# Fitting a nanobody to 4a-hydroxytetrahydrobiopterin dehydratase

This site on 4a-hydroxytetrahydrobiopterin dehydratase poses a problem of mixed chemistry. Its helices display carboxylates, amides and lysines beside leucines and a loop isoleucine. A binder has to cover the greasy side chains without stripping water from polar groups and leaving them unpartnered.

Target sequence: MQWNELNNTITKTFEFNSYLDGIDFVNEVANLAEQENHHPDIEIVYCKVTISLTTHDVGGLTDKDYKLAKLIDDLNI

Starting nanobody (VHH): DVQLQESGGGLVQAGGSLRLSCAASGSISDLLAMGWWRQAPGKEREFVARIVLGAFTRLADSVKGRFTISIDSAENTLALQMNRLKPEDTAVYYCFAMDFDKYWGQGTQVTVSS

This is the structural model for those sequences.
């Protein structure tokens, strides 16, 4: 599944077999975001985790958004 | 370009333990995550364990309570401690690492006899 680009934001939903697997993924993403000093919006609805990225300073998408999206994809291979 | 080399595989009886190691050619502190995947004959490669460097570890459900992933900073190695091994744990175990690129080891065979 690819990242969906809409309104200067890229978004992807990840689905997990259990609620706690989704929470583990969120913690992995959070630690990666801290290392990269670039933080996504994260929404958890049951076993689905939706990650949204944008660069607020610019009011749109930058290389930081695409870089973190790639790292998140590579993490969840 | 990080080079990864696994060691510690072998033959073990069910209920036994093995400790796998993965040596990295560059400093592990320059990486974002490391982990272990495995592939049994005729099956897809599957996730076993991962550590996002900075503190968070994650284990596959099938190995929770039996396997532990850790980093030895002094030895610059990733380890996988495997306890209470089962025949279904038989596979080639691959070390994985990532920064912006992905790196894979060559694999080490683990065989668990009943």
């Amino acid at each position: 599944m690819q990242w969906n680009e809409l309104n200067n934001t890229i978004t992807k939903t990840f689905e997990f077999n259990s609620y706690l697997d989704g929470i583990d993924f969120v913690n992995e993403v959070a630690n990666l975001a801290e290392q990269e000093n670039h933080h996504p919006d994260i929404e958890i609805v049951y076993c689905k985790v939706t990650i949204s990225l944008t660069t607020h300073d610019v009011g749109g998408l930058t290389d930081k958004d695409y870089k973190l999206a790639k790292l998140i994809d590579d993490l969840n291979i | 370009d990080v080079q990864l080399q696994e060691s510690g595989g072998g033959l073990v009886q069910a209920g036994g333990s093995l400790r796998l190691s993965c040596a990295a050619s560059g400093s592990i502190s320059d990486l974002l995550a490391m982990g272990w995947w495995r592939q049994a004959p005729g099956k897809e490669r599957e996730f076993v364990a991962r550590i996002v460097l900075g503190a968070f570890t994650r284990l596959a459900d099938s190995v929770k309570g039996r396997f532990t992933i850790s980093i030895d900073s002094a030895e610059n190695t990733l380890a996988l401690q495997m306890n209470r091994l089962k025949p279904e744990d038989t596979a080639v175990y691959y070390c994985f690492a990532m920064d912006f690129d992905k790196y894979w080891g060559q694999g080490t065979q683990v065989t668990v006899s009943s």

Every structure and every change in binding here comes from computation, not measurement. Numbering runs sequentially along each chain, without an antibody scheme. Each mutant is made from, and compared with, the parent sequence, meaning the best design so far.

## p.Ala33Leu/p.Arg58Glu

Would the p.Ala33Leu/p.Arg58Glu mutant be preferred over the parent sequence for engaging the target? No, the parent is predicted to bind far better.

Binder Arg58, in CDR2, lies against target Asp24, Phe25 and Glu28 and forms a salt bridge with Glu28. Binder Ala33, in CDR1, only grazes target Leu75. The mutant cannot be placed reliably. Glutamate plausibly brings repulsion to this acidic patch, though the larger leucine may contribute too.

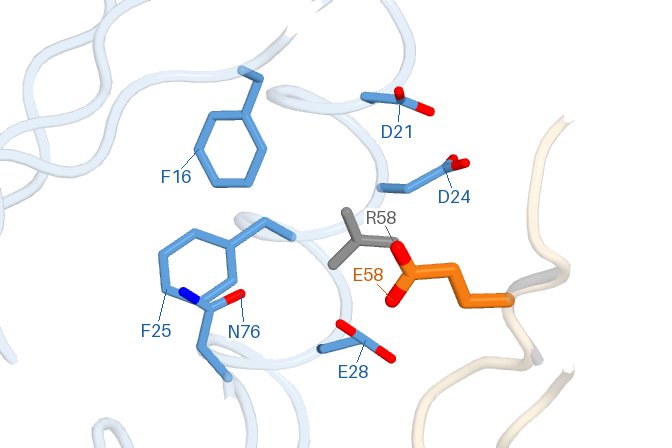
The p.Arg58Glu swap laid onto the parent's pose near target Asp24, Phe25 and Glu28, with the old side chain gray, the new one orange and target residues blue. Here and below, any dashes link polar atoms that lie close in one sampled model; the text follows the consensus of the predictions, so the two can differ.

## p.Lys102Val

Which direction does binding move with p.Lys102Val? Nowhere; the prediction stays about flat.

In the binder's CDR3, Lys102 forms a salt bridge with target Asp74. Valine gives up the charge but still touches Asp74 and also reaches target Ile77. Either the bridge is worth little or the new nonpolar contact offsets its loss. The parent keeps lysine.

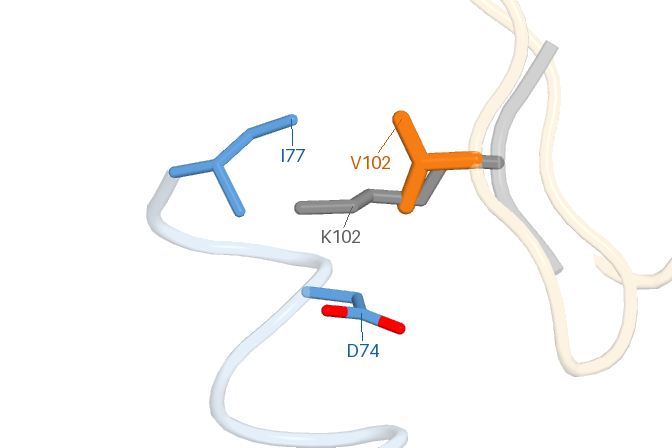
The p.Lys102Val swap beside target Asp74 and Ile77.

## p.Leu32Pro/p.Lys102Arg

What happens to binding if we go with p.Leu32Pro/p.Lys102Arg? It is predicted to weaken.

Binder Leu32, in CDR1, rests on target Gln35 and Leu71, while proline reaches only Leu71. Binder Arg102 preserves the bridge to target Asp74 and meets target Ile77, which the binder's framework Trp104 no longer touches. Proline may constrain the loop unfavorably, but the effects of the swaps cannot be separated, and neither is kept.

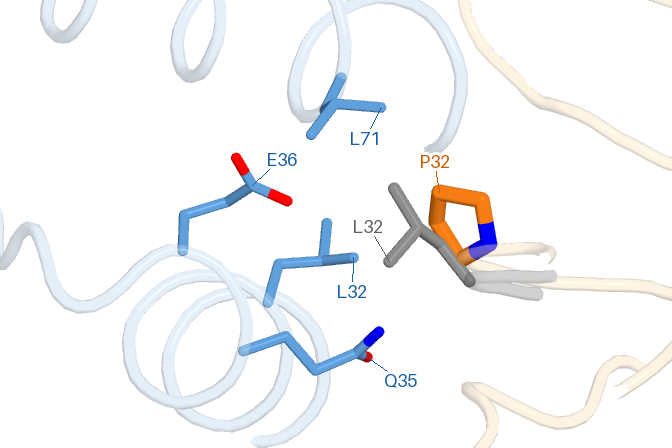
The binder's p.Leu32Pro swap near target Leu32, Gln35 and Leu71.

## p.Leu32Ala/p.Met98Ser

Would p.Leu32Ala/p.Met98Ser be preferred over the parent sequence? No, modelled binding strongly favors the parent.

Binder Met98, in CDR3, lies across target Leu71, Asp74 and Leu75, and binder Leu32 also covers Leu71. With both side chains shortened, no dependable pose emerges. Lost nonpolar coverage is a reasonable explanation, although this pair alone cannot show which swap matters.

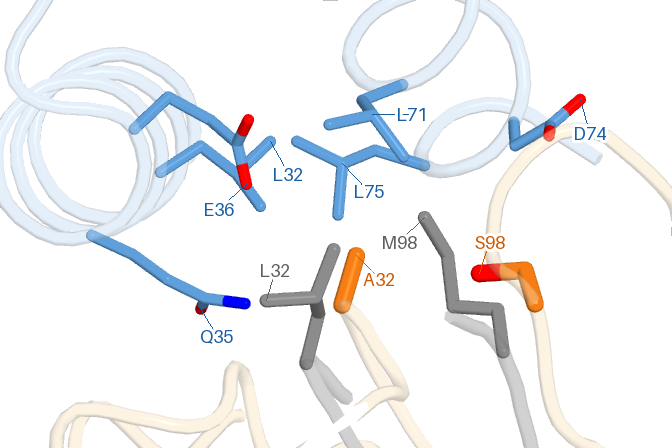
The p.Leu32Ala/p.Met98Ser swaps with target Gln35, Leu71, Asp74 and Leu75.

## p.Arg58Leu

Which direction does binding move with p.Arg58Leu? Downward, according to the prediction.

Leucine at this CDR2 position touches target Asp24 but loses Phe25 and the salt bridge to Glu28. The effect spreads: binder Phe56 loses contact with target Asp24 and Glu28, and the binder's framework Lys64 loses its bridge to Asp24. Since even a neutral replacement is costly, arginine's charge and reach both appear useful, and it stays.

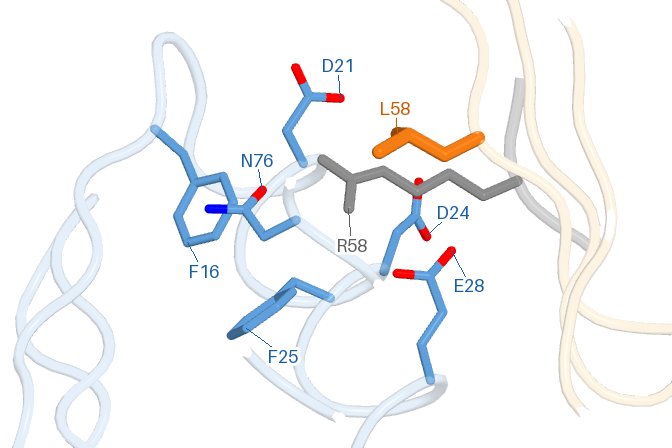
The p.Arg58Leu swap near target Asp21, Asp24, Phe25 and Glu28.

## p.Arg50Lys/p.Phe96Leu

What happens to binding with p.Arg50Lys/p.Phe96Leu? It is computed to become much weaker.

Binder Arg50, in CDR2, forms a salt bridge with target Glu28, hydrogen bonds to the backbone of target Leu75 and leans on that leucine. Binder Phe96, in CDR3, covers target Ile77. The mutant's placement is too uncertain to read contacts from. Lysine keeps the charge but may be unable to serve both partners as arginine's branched guanidinium group does. The smaller side chain at binder position 96 could share the blame.

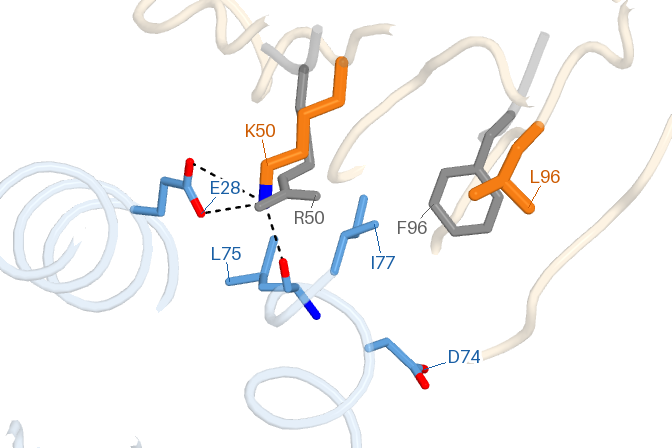
The p.Arg50Lys/p.Phe96Leu swaps with target Glu28, Leu75 and Ile77.

## p.Arg50Asn

Would p.Arg50Asn engage the target better than the parent sequence? No, the parent is expected to bind far better.

Here binder Arg50 changes alone, and that is enough to leave no trustworthy pose. Asparagine can donate hydrogen bonds, but it is short and neutral, so it probably cannot link target Glu28 to the Leu75 backbone.

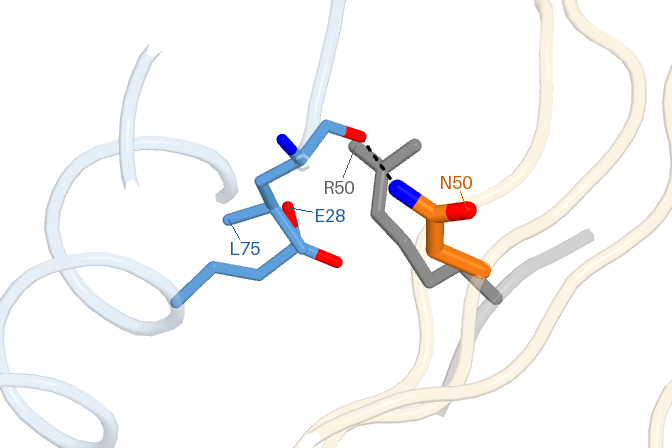
The p.Arg50Asn swap beside target Glu28 and Leu75.

## p.Val52Thr

Which way does binding move with p.Val52Thr? Neither way; computed binding is about level.

Binder Val52, in CDR2, touches target Glu28 and Asn31. Threonine retains only the Glu28 contact, and its hydroxyl gains no hydrogen bond to the target. Its similar branched shape may explain why it is tolerated. Valine stays.

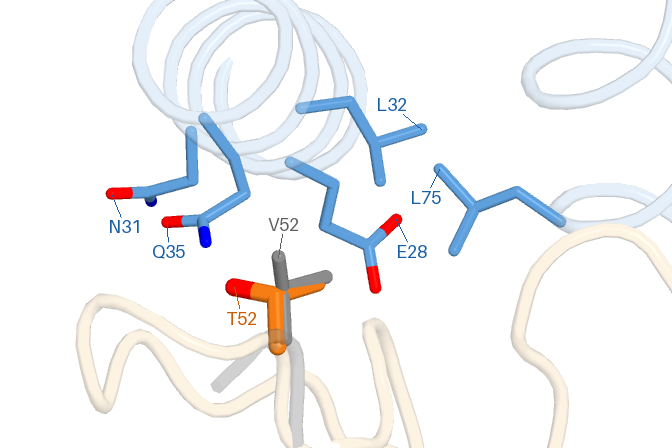
The p.Val52Thr swap near target Glu28 and Asn31.

## p.Arg50Tyr

What happens if we go with p.Arg50Tyr? Predicted binding falls sharply.

Tyrosine offers bulk and a hydroxyl at this CDR2 position, yet no convincing complex forms in the model. A rigid, neutral ring cannot reproduce the salt bridge to target Glu28 and may be badly placed for the Leu75 backbone. The site seems to need arginine's combination of charge and geometry.

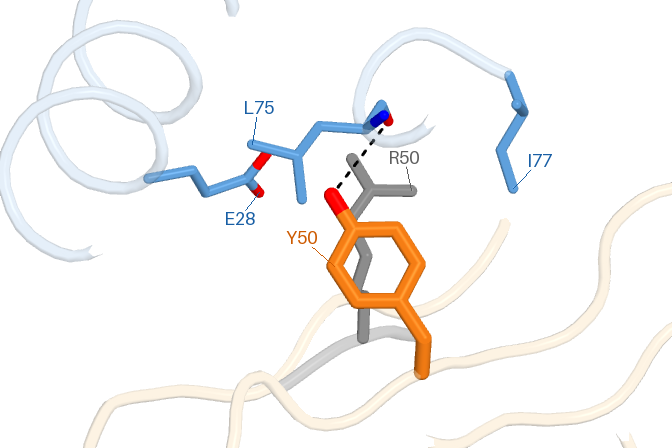
The p.Arg50Tyr swap with target Glu28, Leu75 and Ile77.

## p.Phe56Tyr/p.Met98Ser

Would p.Phe56Tyr/p.Met98Ser be preferred over the parent sequence? No, the parent's predicted binding is far better.

Binder Phe56, in CDR2, lies over target Asp24, Asn27 and Glu28, while binder Met98 covers target Leu71 and Leu75. The mutant has no reliable placement. Both mutants carrying p.Met98Ser have now fared very badly, which suggests that a short polar side chain suits those leucines poorly, though serine is not tested alone.

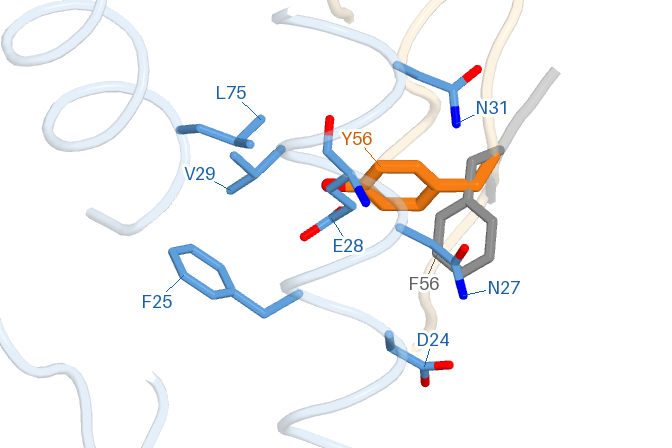
The p.Phe56Tyr swap laid onto the parent's pose near target Asp24, Asn27 and Glu28.

## p.Leu53Met

Which direction does binding move with p.Leu53Met? It stays roughly flat in the model.

Binder Leu53, in CDR2, hydrogen bonds to target Gln35 through its backbone, and methionine does the same. Exchanging similarly sized nonpolar side chains apparently matters little to a main-chain bond. The swap is not carried forward.

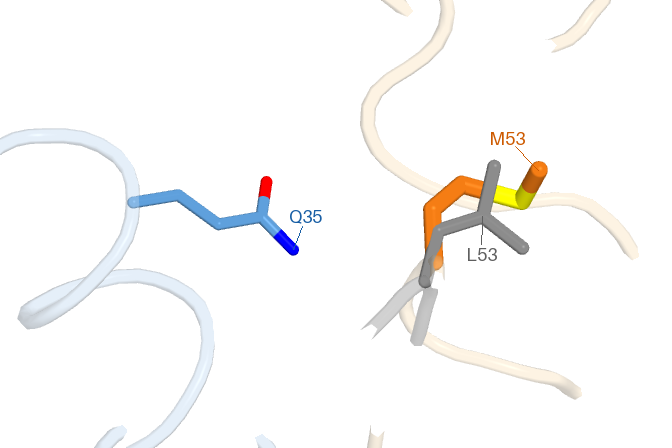
The p.Leu53Met swap beside target Gln35.

## p.Leu32Trp

What happens to binding with p.Leu32Trp? It is expected to get weaker.

Tryptophan in CDR1 keeps leucine's contacts with target Gln35 and Leu71 and extends to Lys67. However, binder Met98 loses touch with target Leu75. The bulky ring may disturb neighboring packing that is worth more than its added contact, and the parent stands.

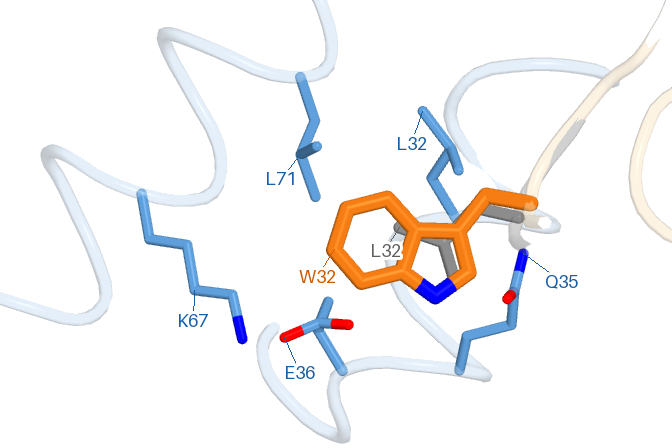
The binder's p.Leu32Trp swap near target Gln35, Lys67 and Leu71.

## p.Ala33Met/p.Phe96Arg

Would p.Ala33Met/p.Phe96Arg be the preferred partner for the target? No, the parent sequence binds better in the prediction.

Where binder Ala33 only brushes target Leu75, methionine reaches from CDR1 to target Leu32, Leu71, Asp74 and Leu75. In CDR3, Arg96 gives up phenylalanine's contact with target Ile77 and finds no lasting partner.

The whole binder shifts. Its Phe47 meets target Ile77, its Phe56 trades target Asp24 for Asn31, and its Arg50 and Val52 lose their packing against target Leu75 and Glu28, respectively. Crowding by methionine, loss of the ring, or both could be responsible.

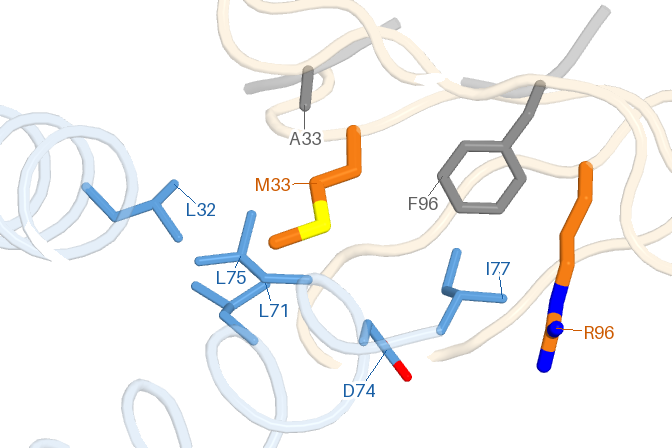
The p.Ala33Met/p.Phe96Arg swaps with target Leu32, Leu71, Asp74, Leu75 and Ile77.

## p.Phe100Trp

Which way does binding move with p.Phe100Trp? Nowhere much; it is predicted to hold steady.

Both rings at this CDR3 position rest against target Lys67, Lys70 and Leu71, and the binder's backbone hydrogen bond to Lys70 persists. Phenylalanine seems to cover the available surface adequately already. The parent is still the starting sequence.

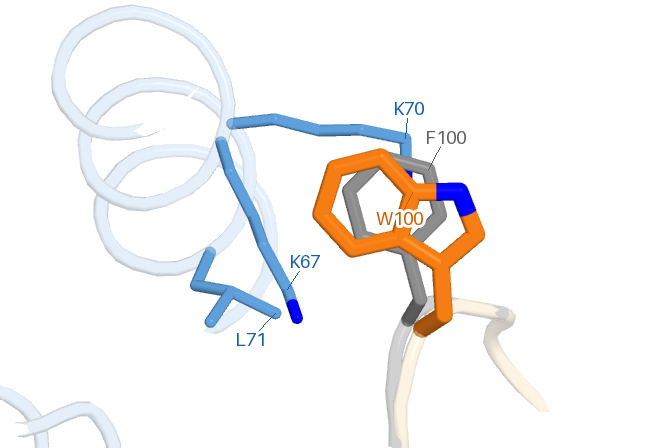
The p.Phe100Trp swap beside target Lys67, Lys70 and Leu71.

## p.Leu53Ala

What happens to binding if we go with p.Leu53Ala? It is predicted to improve.

Binder position 53 loses its backbone hydrogen bond to target Gln35, and alanine settles against target Asn31 instead. Since methionine makes little difference here, a small side chain may let CDR2 sit more comfortably on the helix, though the contacts alone do not explain the gain. This mutant becomes the parent sequence.

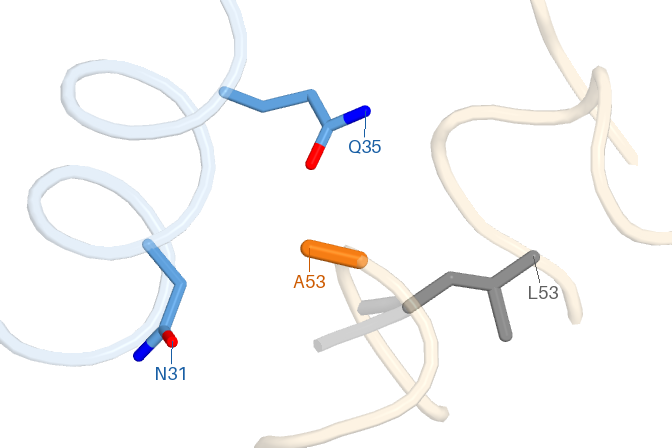
The p.Leu53Ala swap near target Asn31 and Gln35.

## p.Leu32Ala/p.Phe56Tyr

Would p.Leu32Ala/p.Phe56Tyr be preferred over the new parent sequence? Yes, it is computed to bind better.

Binder Tyr56 keeps the ring's contacts with target Asp24, Asn27 and Glu28, adds Asn31 and hydrogen bonds to Asp24, a natural partner for a hydroxyl. In this parent, binder Leu32 touches target Leu32, Gln35 and Leu71; alanine keeps only Leu71.

Elsewhere, binder Leu31 gains a backbone hydrogen bond to target Gln35, and binder Arg58 gains a salt bridge with target Asp24. Binder Phe100 and Trp104 lose contact with target Leu71 and Ile77, respectively. The new polar bonds may outweigh the lost packing, but neither swap can take the credit alone.

Both are kept. Each fares badly when paired with p.Met98Ser, which strengthens the suspicion against that serine.

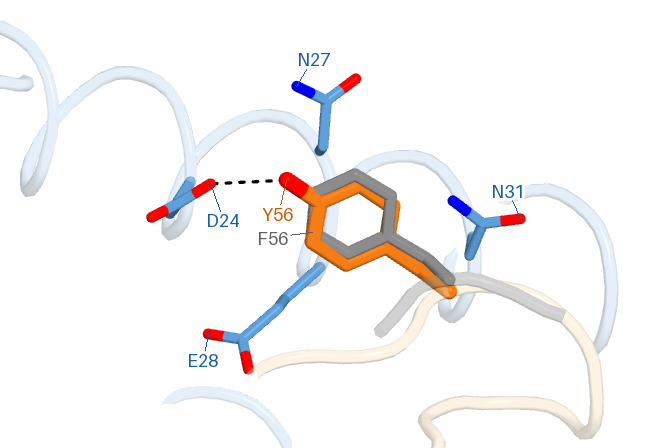
The p.Phe56Tyr swap with target Asp24, Asn27, Glu28 and Asn31.

## The design with p.Leu32Ala/p.Leu53Ala/p.Phe56Tyr

The best design overall carries these three swaps. It is predicted to bind far better than the start, with moderate confidence in its modelled interface.

Final sequence: DVQLQESGGGLVQAGGSLRLSCAASGSISDLAAMGWWRQAPGKEREFVARIVAGAYTRLADSVKGRFTISIDSAENTLALQMNRLKPEDTAVYYCFAMDFDKYWGQGTQVTVSS

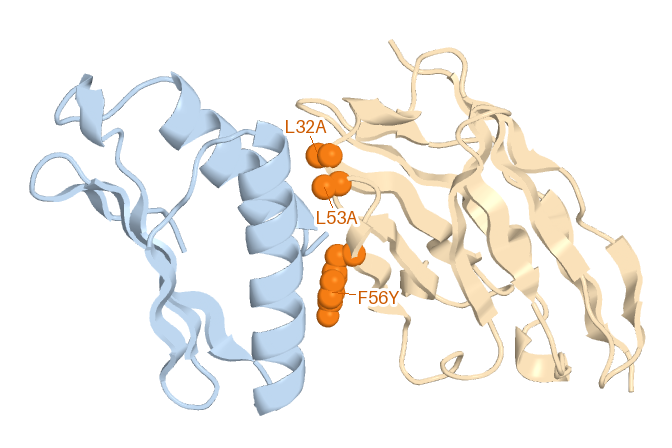
The whole final complex, with the target pale blue, the binder pale orange and the side chains of p.Leu32Ala/p.Leu53Ala/p.Phe56Tyr as orange spheres.

## What this target wants from a binder

The predictions favor two arginines in the binder's CDR2. Arg50 links target Glu28 to the Leu75 backbone, and Arg58 pairs with target Asp21, Asp24 and Glu28 in the final model. Every mutant that replaces either one fares worse.

They also favor nonpolar cover beside those charges. Binder Met98 lies on target Leu71, an aromatic ring at binder position 100 meets target Lys67 and Lys70, and the binder's framework Trp37, never varied, covers target Ile77. Alanine is preferred at binder position 53, as is the combination of alanine at 32 and tyrosine at 56. Threonine at 52, tryptophan at 100 and valine at 102 are tolerated without clear gain.

The predictions argue against tryptophan at binder position 32. Less directly, because the evidence comes from paired swaps, they also argue against proline at 32, glutamate at 58, serine at 98, larger side chains at 33 and replacing the binder's Phe96.